Designing a nanobody against an archaeal HxlR-type protein

The site on this HTH hxlR-type domain-containing protein, from unclassified Theionarchaea, poses a problem of mixed chemistry. Aliphatic and aromatic side chains lie among arginines, an asparagine and a glutamate on a largely helical surface, so a binder has to cover nonpolar patches without stranding polar groups away from water. None of these binders has been made or assayed, and every structure and binding effect is a computed prediction.

Target sequence: MEDKDIREFHKVLGLTATVDILKSIEQGKGQYKDFLQIAGVAIINRRIRQLIDIRIIEHHFEREHKRREWYTLTKKGKRVVKAINRLEEAFQKE

Starting nanobody: QVQLVESGGGLVQAGGSLRLSCAASGSISSFDMVGWYRQAPGKQRELVAAILLFDTLYYADSVKGRFTLSRDNAKNTVYLQMNSLKPEDTAVYYCNVEKDREYWGQGTQVTVSS

The nanobody has three binding loops, CDR1 to CDR3, and is numbered sequentially rather than by an antibody scheme. All mutations are in the binder. Each variant is made from, and compared with, the parent sequence, meaning the best design so far.

1. Leu53→Ile + Phe54→Ile changes two neighbors in CDR2. Leu53 rests against target Asn45, Ile48 and Arg49, and Phe54 against target Ile52 and His59. The pair is predicted to be strongly deleterious, and the nanobody no longer has a reliable placement. Both replacements are hydrophobic, which suggests that shape matters too, although neither mutation can be blamed individually.

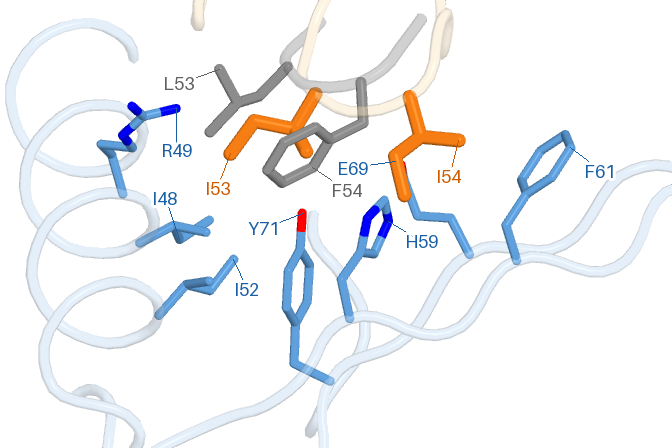
Leu53→Ile + Phe54→Ile near target Ile48, Arg49, Ile52 and His59, with old side chains gray, new ones orange and target residues blue. Each close-up shows one of several predicted models, with close polar atoms joined by dashes; the text follows the consensus of the predictions, so the two can differ.

2. Tyr58→Met replaces a CDR2 ring lying against target Lys33 and Leu36. It is predicted to be beneficial, and this variant becomes the parent sequence. Met58 contacts target Tyr32 and Leu36. Elsewhere, binder Asp32 gains a backbone hydrogen bond to target Asn45, binder Met33 replaces binder Glu98 against target Ala42, and binder Lys64 is no longer near the like charge of target Lys33. The flexible side chain may let the whole interface settle more comfortably.

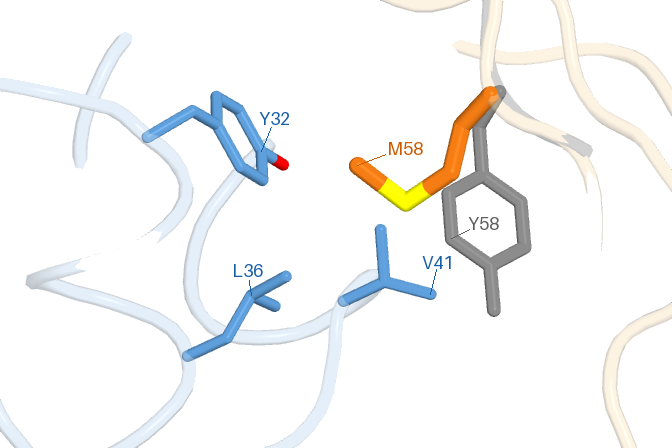
Tyr58→Met beside target Tyr32, Leu36 and Val41, with the old binder laid onto the new pose.

3. Leu52→Asn + Leu53→Thr + Phe54→Ser + Asp100→Tyr alters CDR2 and CDR3. Leu52 touches target Tyr32, Val41 and Asn45, Leu53 and Phe54 extend the contact to target Ile48 and Ile52, and Asp100 has no steady partner. The prediction is strongly deleterious, with no dependable binding geometry. Smaller, polar CDR2 residues probably give up nonpolar burial, though their effect is not separated from that of Tyr100.

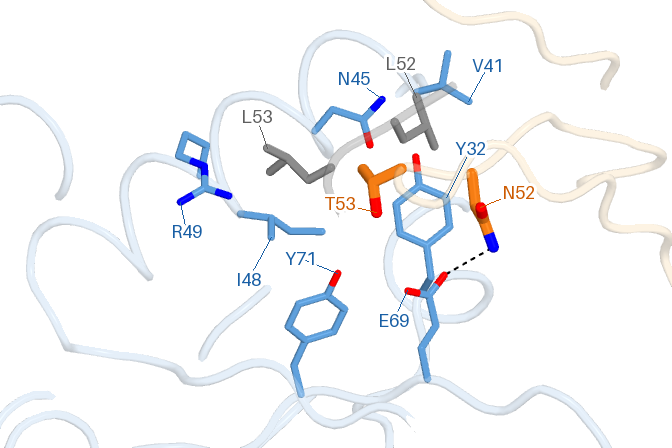
Leu52→Asn + Leu53→Thr with target Tyr32, Val41, Asn45, Ile48 and Arg49.

4. Asp100→Leu removes a CDR3 charge that makes no lasting contact with the target. This mutation is predicted to be deleterious. Leu100 only grazes target Arg46, and the nanobody shifts. New contacts form with target Tyr32, Phe61 and Glu69, but binder Asp32 loses its backbone hydrogen bond to target Asn45 and its packing against target Arg49. A residue without a partner can apparently still influence how the binder sits.

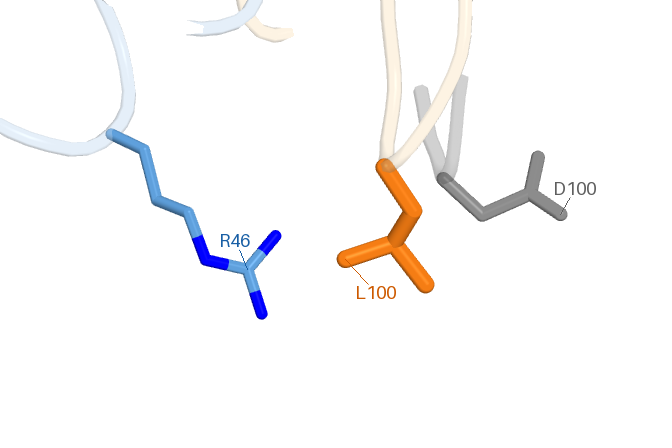
Asp100→Leu near target Arg46, with the old binder laid onto the new pose.

5. Phe54→Gln exchanges the CDR2 ring that covers target Ile52 and His59 for an amide. The exchange is predicted to be strongly deleterious, leaving no well-defined complex. This variant isolates position 54, where a flexible polar group probably cannot replace a broad nonpolar face.

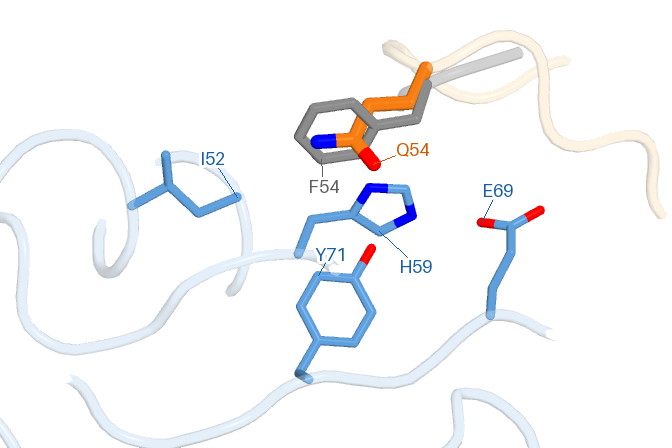
Phe54→Gln among target Ile52, His59, Glu69 and Tyr71, with the variant laid onto the parent's pose.

6. Asp32→Leu changes the CDR1 residue that forms a salt bridge with target Arg49 and a backbone hydrogen bond with target Asn45. A strongly deleterious effect is predicted. Leu32 keeps the backbone bond and lies against target Arg46 and Arg49, but cannot pair with either charge. Nonpolar contact seems a poor substitute for the salt bridge.

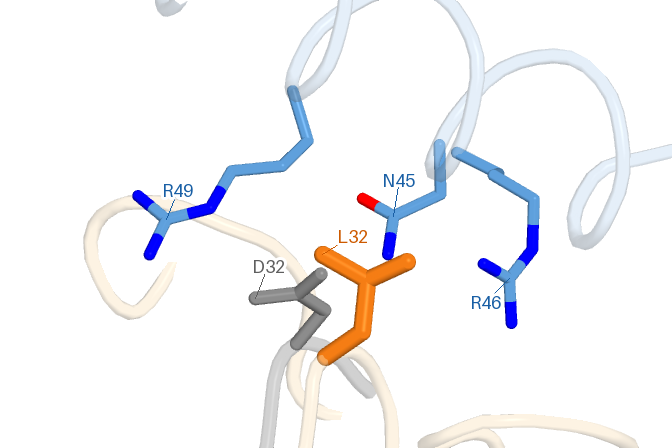
Asp32→Leu beside target Asn45, Arg46 and Arg49.

7. Ser30→Asp + Met58→Tyr + Lys99→Glu + Arg101→Asp spans all three loops. Of the old residues, only Met58 has steady partners, target Tyr32 and Leu36. The combination is predicted to be neutral and is not carried forward. Tyr58 now meets target Val41, while binder Phe54 adds contact with target Tyr71 and a backbone hydrogen bond to target Arg67. The new acids find no partners, which may explain why so large a change in charge is tolerated.

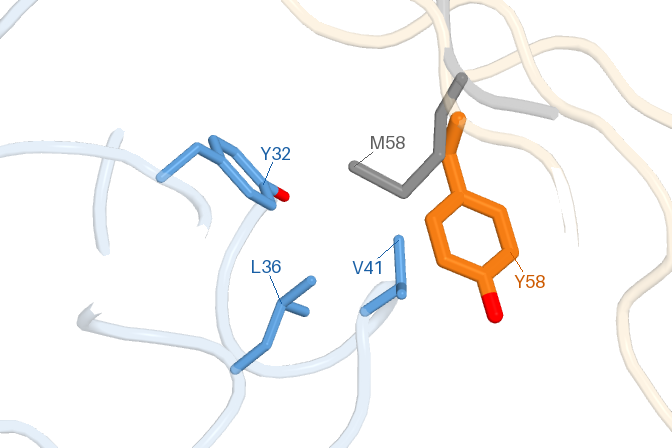
Met58→Tyr with target Tyr32, Leu36 and Val41.

8. Leu52→Pro + Leu53→Thr + Phe54→Thr + Glu98→Trp replaces the CDR2 stretch covering target Val41, Ile48 and Ile52, along with a CDR3 glutamate paired with target Arg46. Together these are predicted to be strongly deleterious. No convincing placement emerges. Reduced nonpolar surface, a loop constrained by proline and the missing salt bridge could all contribute.

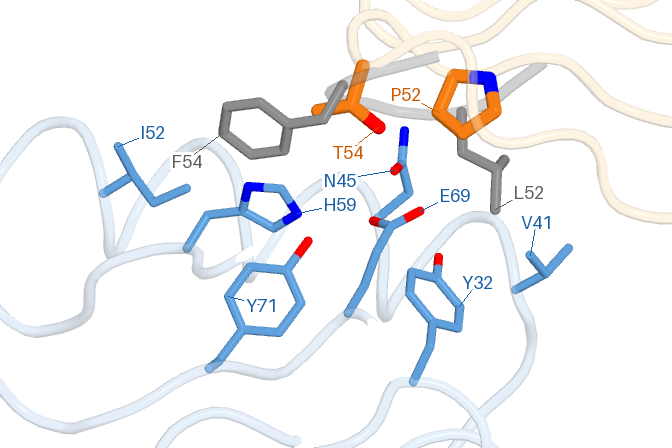
Leu52→Pro + Phe54→Thr near target Tyr32, Val41, Ile52 and His59, with the variant laid onto the parent's pose.

9. Arg101→Phe + Glu102→Tyr puts rings in CDR3, where Arg101 has no regular contact and Glu102 just brushes target Ala42. The predicted effect is neutral, so the parent sequence stays. Tyr102 rests on target Ala42 and hydrogen-bonds to its backbone, and Phe101 skims target Arg46. Binder Met33 loses its contact with that same alanine, so gains and losses may cancel.

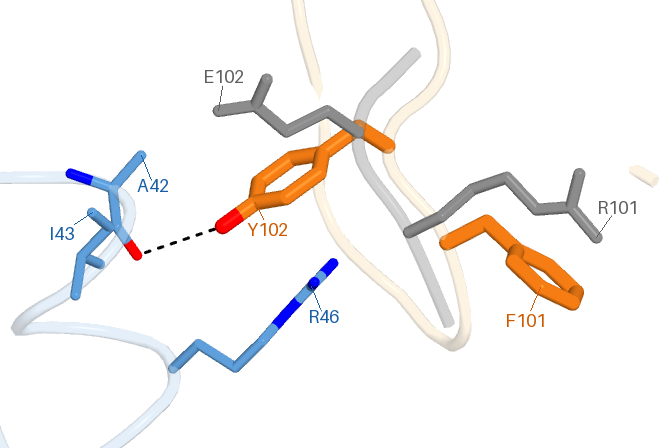
Arg101→Phe + Glu102→Tyr near target Ala42, Ile43 and Arg46.

10. Ser29→Phe + Met58→His changes a CDR1 serine with no steady partner and the CDR2 methionine lying on target Tyr32 and Leu36. This variant is predicted to be strongly beneficial and becomes the parent sequence. His58 contacts target Val41, Phe29 makes no lasting contact, and binder Phe54 gains target Tyr71 and a backbone hydrogen bond to target Arg67. The same contacts appear in neutral variant 7, so they do not explain the size of the gain, and neither mutation can take the credit alone.

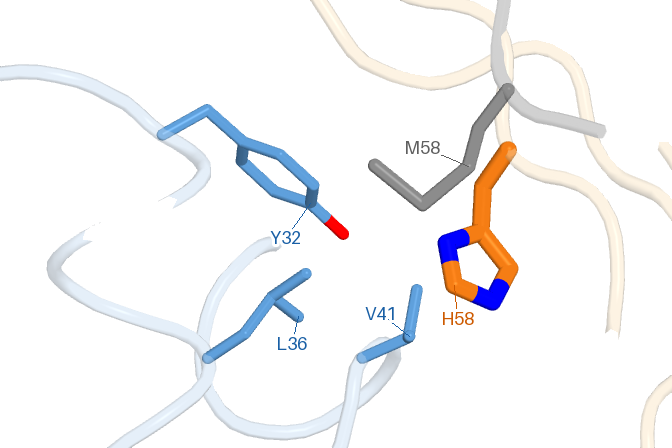
Met58→His with target Tyr32, Leu36 and Val41.

11. Leu53→Phe enlarges the CDR2 side chain nestled among target Asn45, Ile48 and Arg49. It is predicted to be strongly deleterious. Phe53 retains a backbone hydrogen bond to target Asn45 and lies on target Arg49 and Ile52, but the packing against target Asn45 and Ile48 is gone. The ring probably does not fit the space that leucine fills.

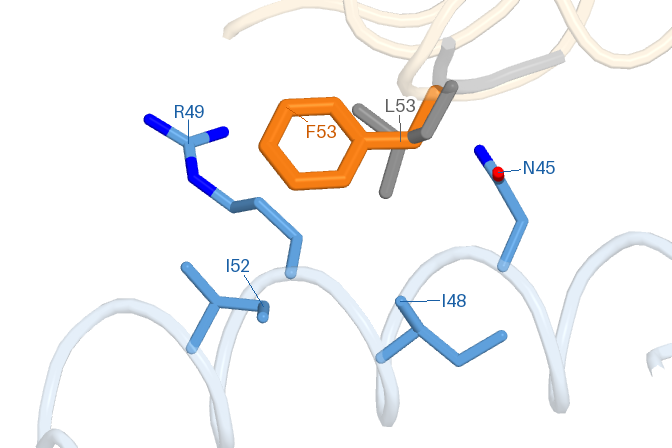
Leu53→Phe among target Asn45, Ile48, Arg49 and Ile52.

12. Asp32→Leu, now in the parent sequence carrying Phe29 and His58, removes the CDR1 carboxylate paired with target Arg49. The prediction is again strongly deleterious, and this time the binding geometry is uncertain too. Agreement across two backgrounds strengthens the inference that the salt bridge matters.

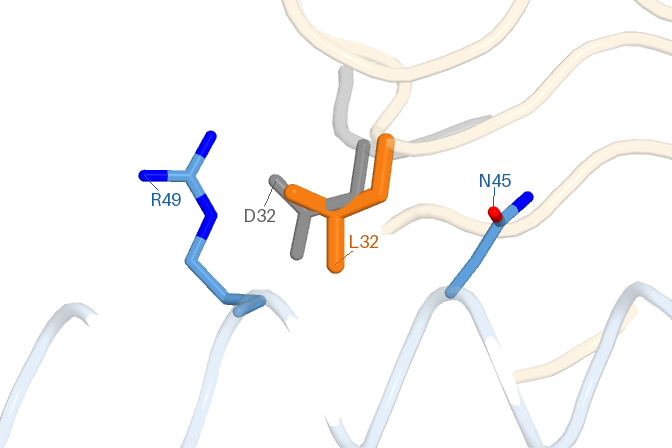
Asp32→Leu beside target Asn45 and Arg49.

13. Asp55→Thr + Thr56→Val alters the polar part of CDR2. Asp55 lightly touches target Arg67, while Thr56 contacts target Tyr32 and hydrogen-bonds to target Glu69. The pair is predicted to be strongly deleterious, and the nanobody cannot be placed reliably. Valine resembles threonine in shape but lacks its hydroxyl, so a lost hydrogen bond is a plausible cause, as is the loss of negative charge near the arginine.

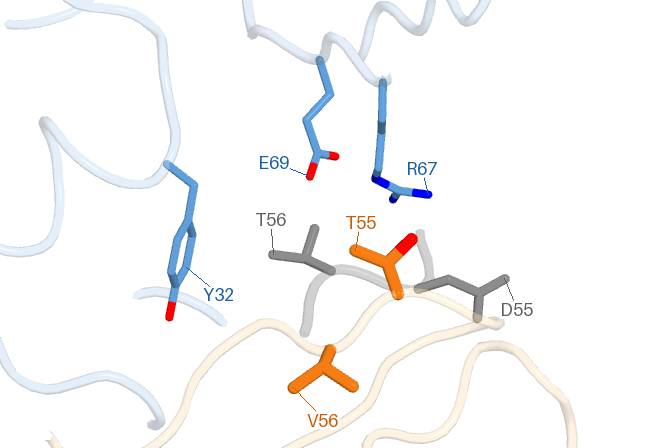
Asp55→Thr + Thr56→Val near target Tyr32, Arg67 and Glu69, with the variant laid onto the parent's pose.

14. Phe54→Leu + His58→Phe changes two CDR2 rings, the first against target Ile52, His59 and Tyr71, the second against target Val41. A strongly deleterious outcome is predicted, with no settled arrangement of the complex. This fits a need for an aromatic face at position 54, but Phe58 may also be responsible.

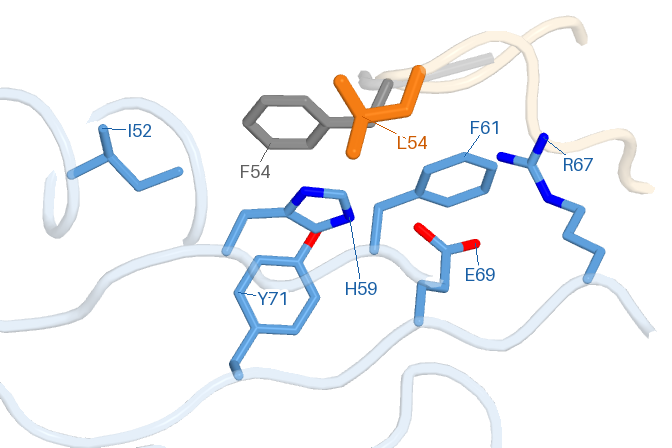
Phe54→Leu among target Ile52, His59, Arg67 and Tyr71, with the variant laid onto the parent's pose.

15. Met33→Leu swaps the CDR1 side chain resting on target Ala42. The swap is predicted to be neutral and is not kept. Leu33 makes the same contact, although binder Asp32 loses its packing against target Arg49. Either medium-sized nonpolar residue seems able to cover the alanine.

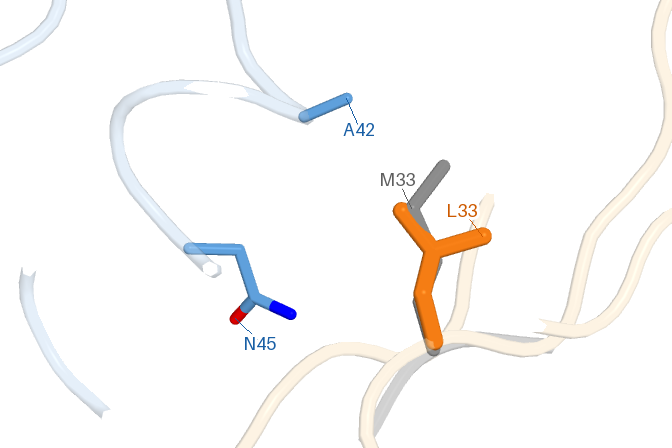
Met33→Leu near target Ala42 and Asn45.

16. His58→Gly removes the CDR2 side chain that meets target Val41. This is predicted to be strongly deleterious, and no trustworthy pose remains. Since tyrosine, methionine and histidine all support a modelled complex, the position probably needs some bulk, and glycine may also loosen the backbone.

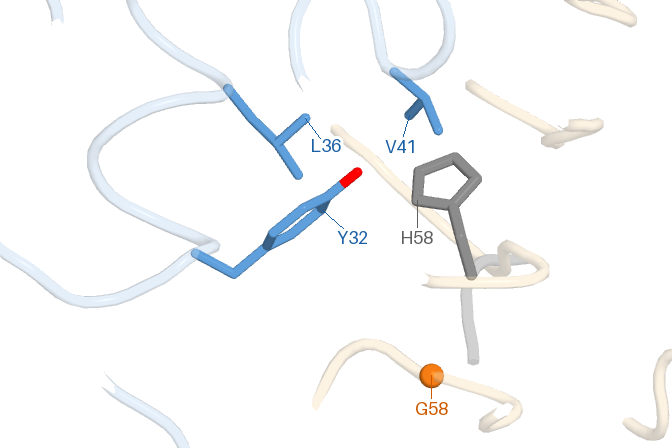
His58→Gly with target Tyr32, Leu36 and Val41.

17. Ile28→Thr + Ser30→Asp + Val34→Met + Glu102→Gln changes three CDR1 residues without steady partners and a CDR3 glutamate that, in this parent sequence, forms a salt bridge with target Arg46. The set is predicted to be beneficial and is carried forward. The three CDR1 positions still make no lasting contact, and Gln102 only brushes the arginine. The contacts do not explain the gain, and no single mutation can be credited.

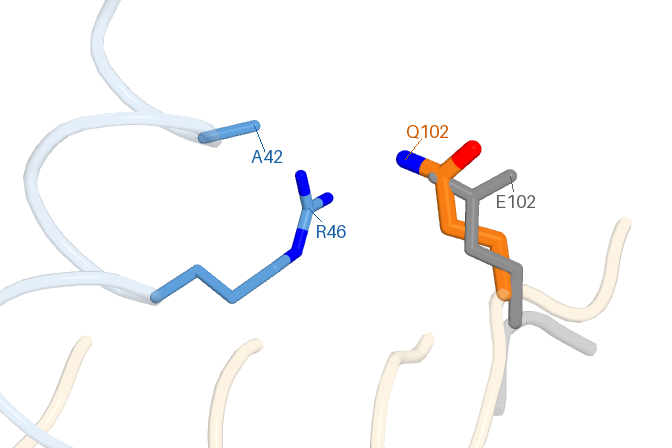
Glu102→Gln near target Ala42 and Arg46.

Variant 17 is the best design overall, with a confidently modelled interface and a large predicted improvement over the start. It carries Ile28→Thr + Ser29→Phe + Ser30→Asp + Val34→Met + Tyr58→His + Glu102→Gln.

Final sequence: QVQLVESGGGLVQAGGSLRLSCAASGSTFDFDMMGWYRQAPGKQRELVAAILLFDTLHYADSVKGRFTLSRDNAKNTVYLQMNSLKPEDTAVYYCNVEKDRQYWGQGTQVTVSS

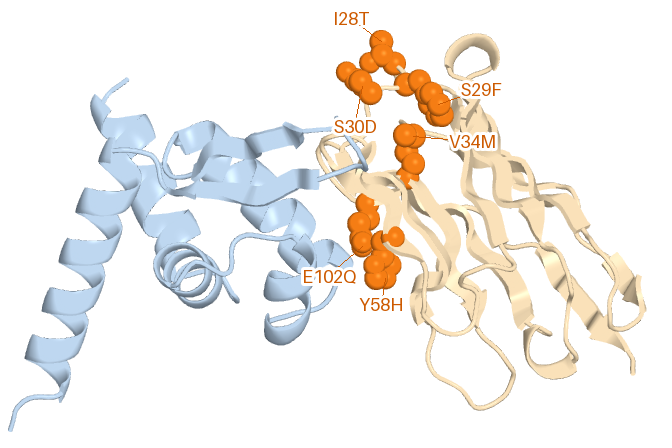
The final complex, with the target pale blue, the binder pale orange and side chains that differ from the start as orange spheres.

For this target, the predictions favor a closely fitted nonpolar center in CDR2: Leu52 against target Tyr32 and Val41, Leu53 against target Asn45, Ile48 and Arg49, and Phe54 against target Ile52, His59 and Tyr71. Single mutations support leucine at 53 and phenylalanine at 54, whereas Leu52 changes only alongside other residues.

Around that center they favor complementary polar groups, most clearly binder Asp32 opposite target Arg49. Binder Asp55, Thr56 and Glu98 meet target Arg67, Glu69 and Arg46, respectively, though their evidence comes from combined mutations. Position 58 appears to need a substantial side chain, histidine in the best design, and position 33 accepts methionine or leucine. The CDR1 mutations outside the contact surface are best kept in the combinations in which they arise.

The predictions weigh against making the CDR2 center polar or reshaping it, replacing Asp55 and Thr56 together, putting glycine at 58, and exchanging Asp32 or Asp100 for leucine.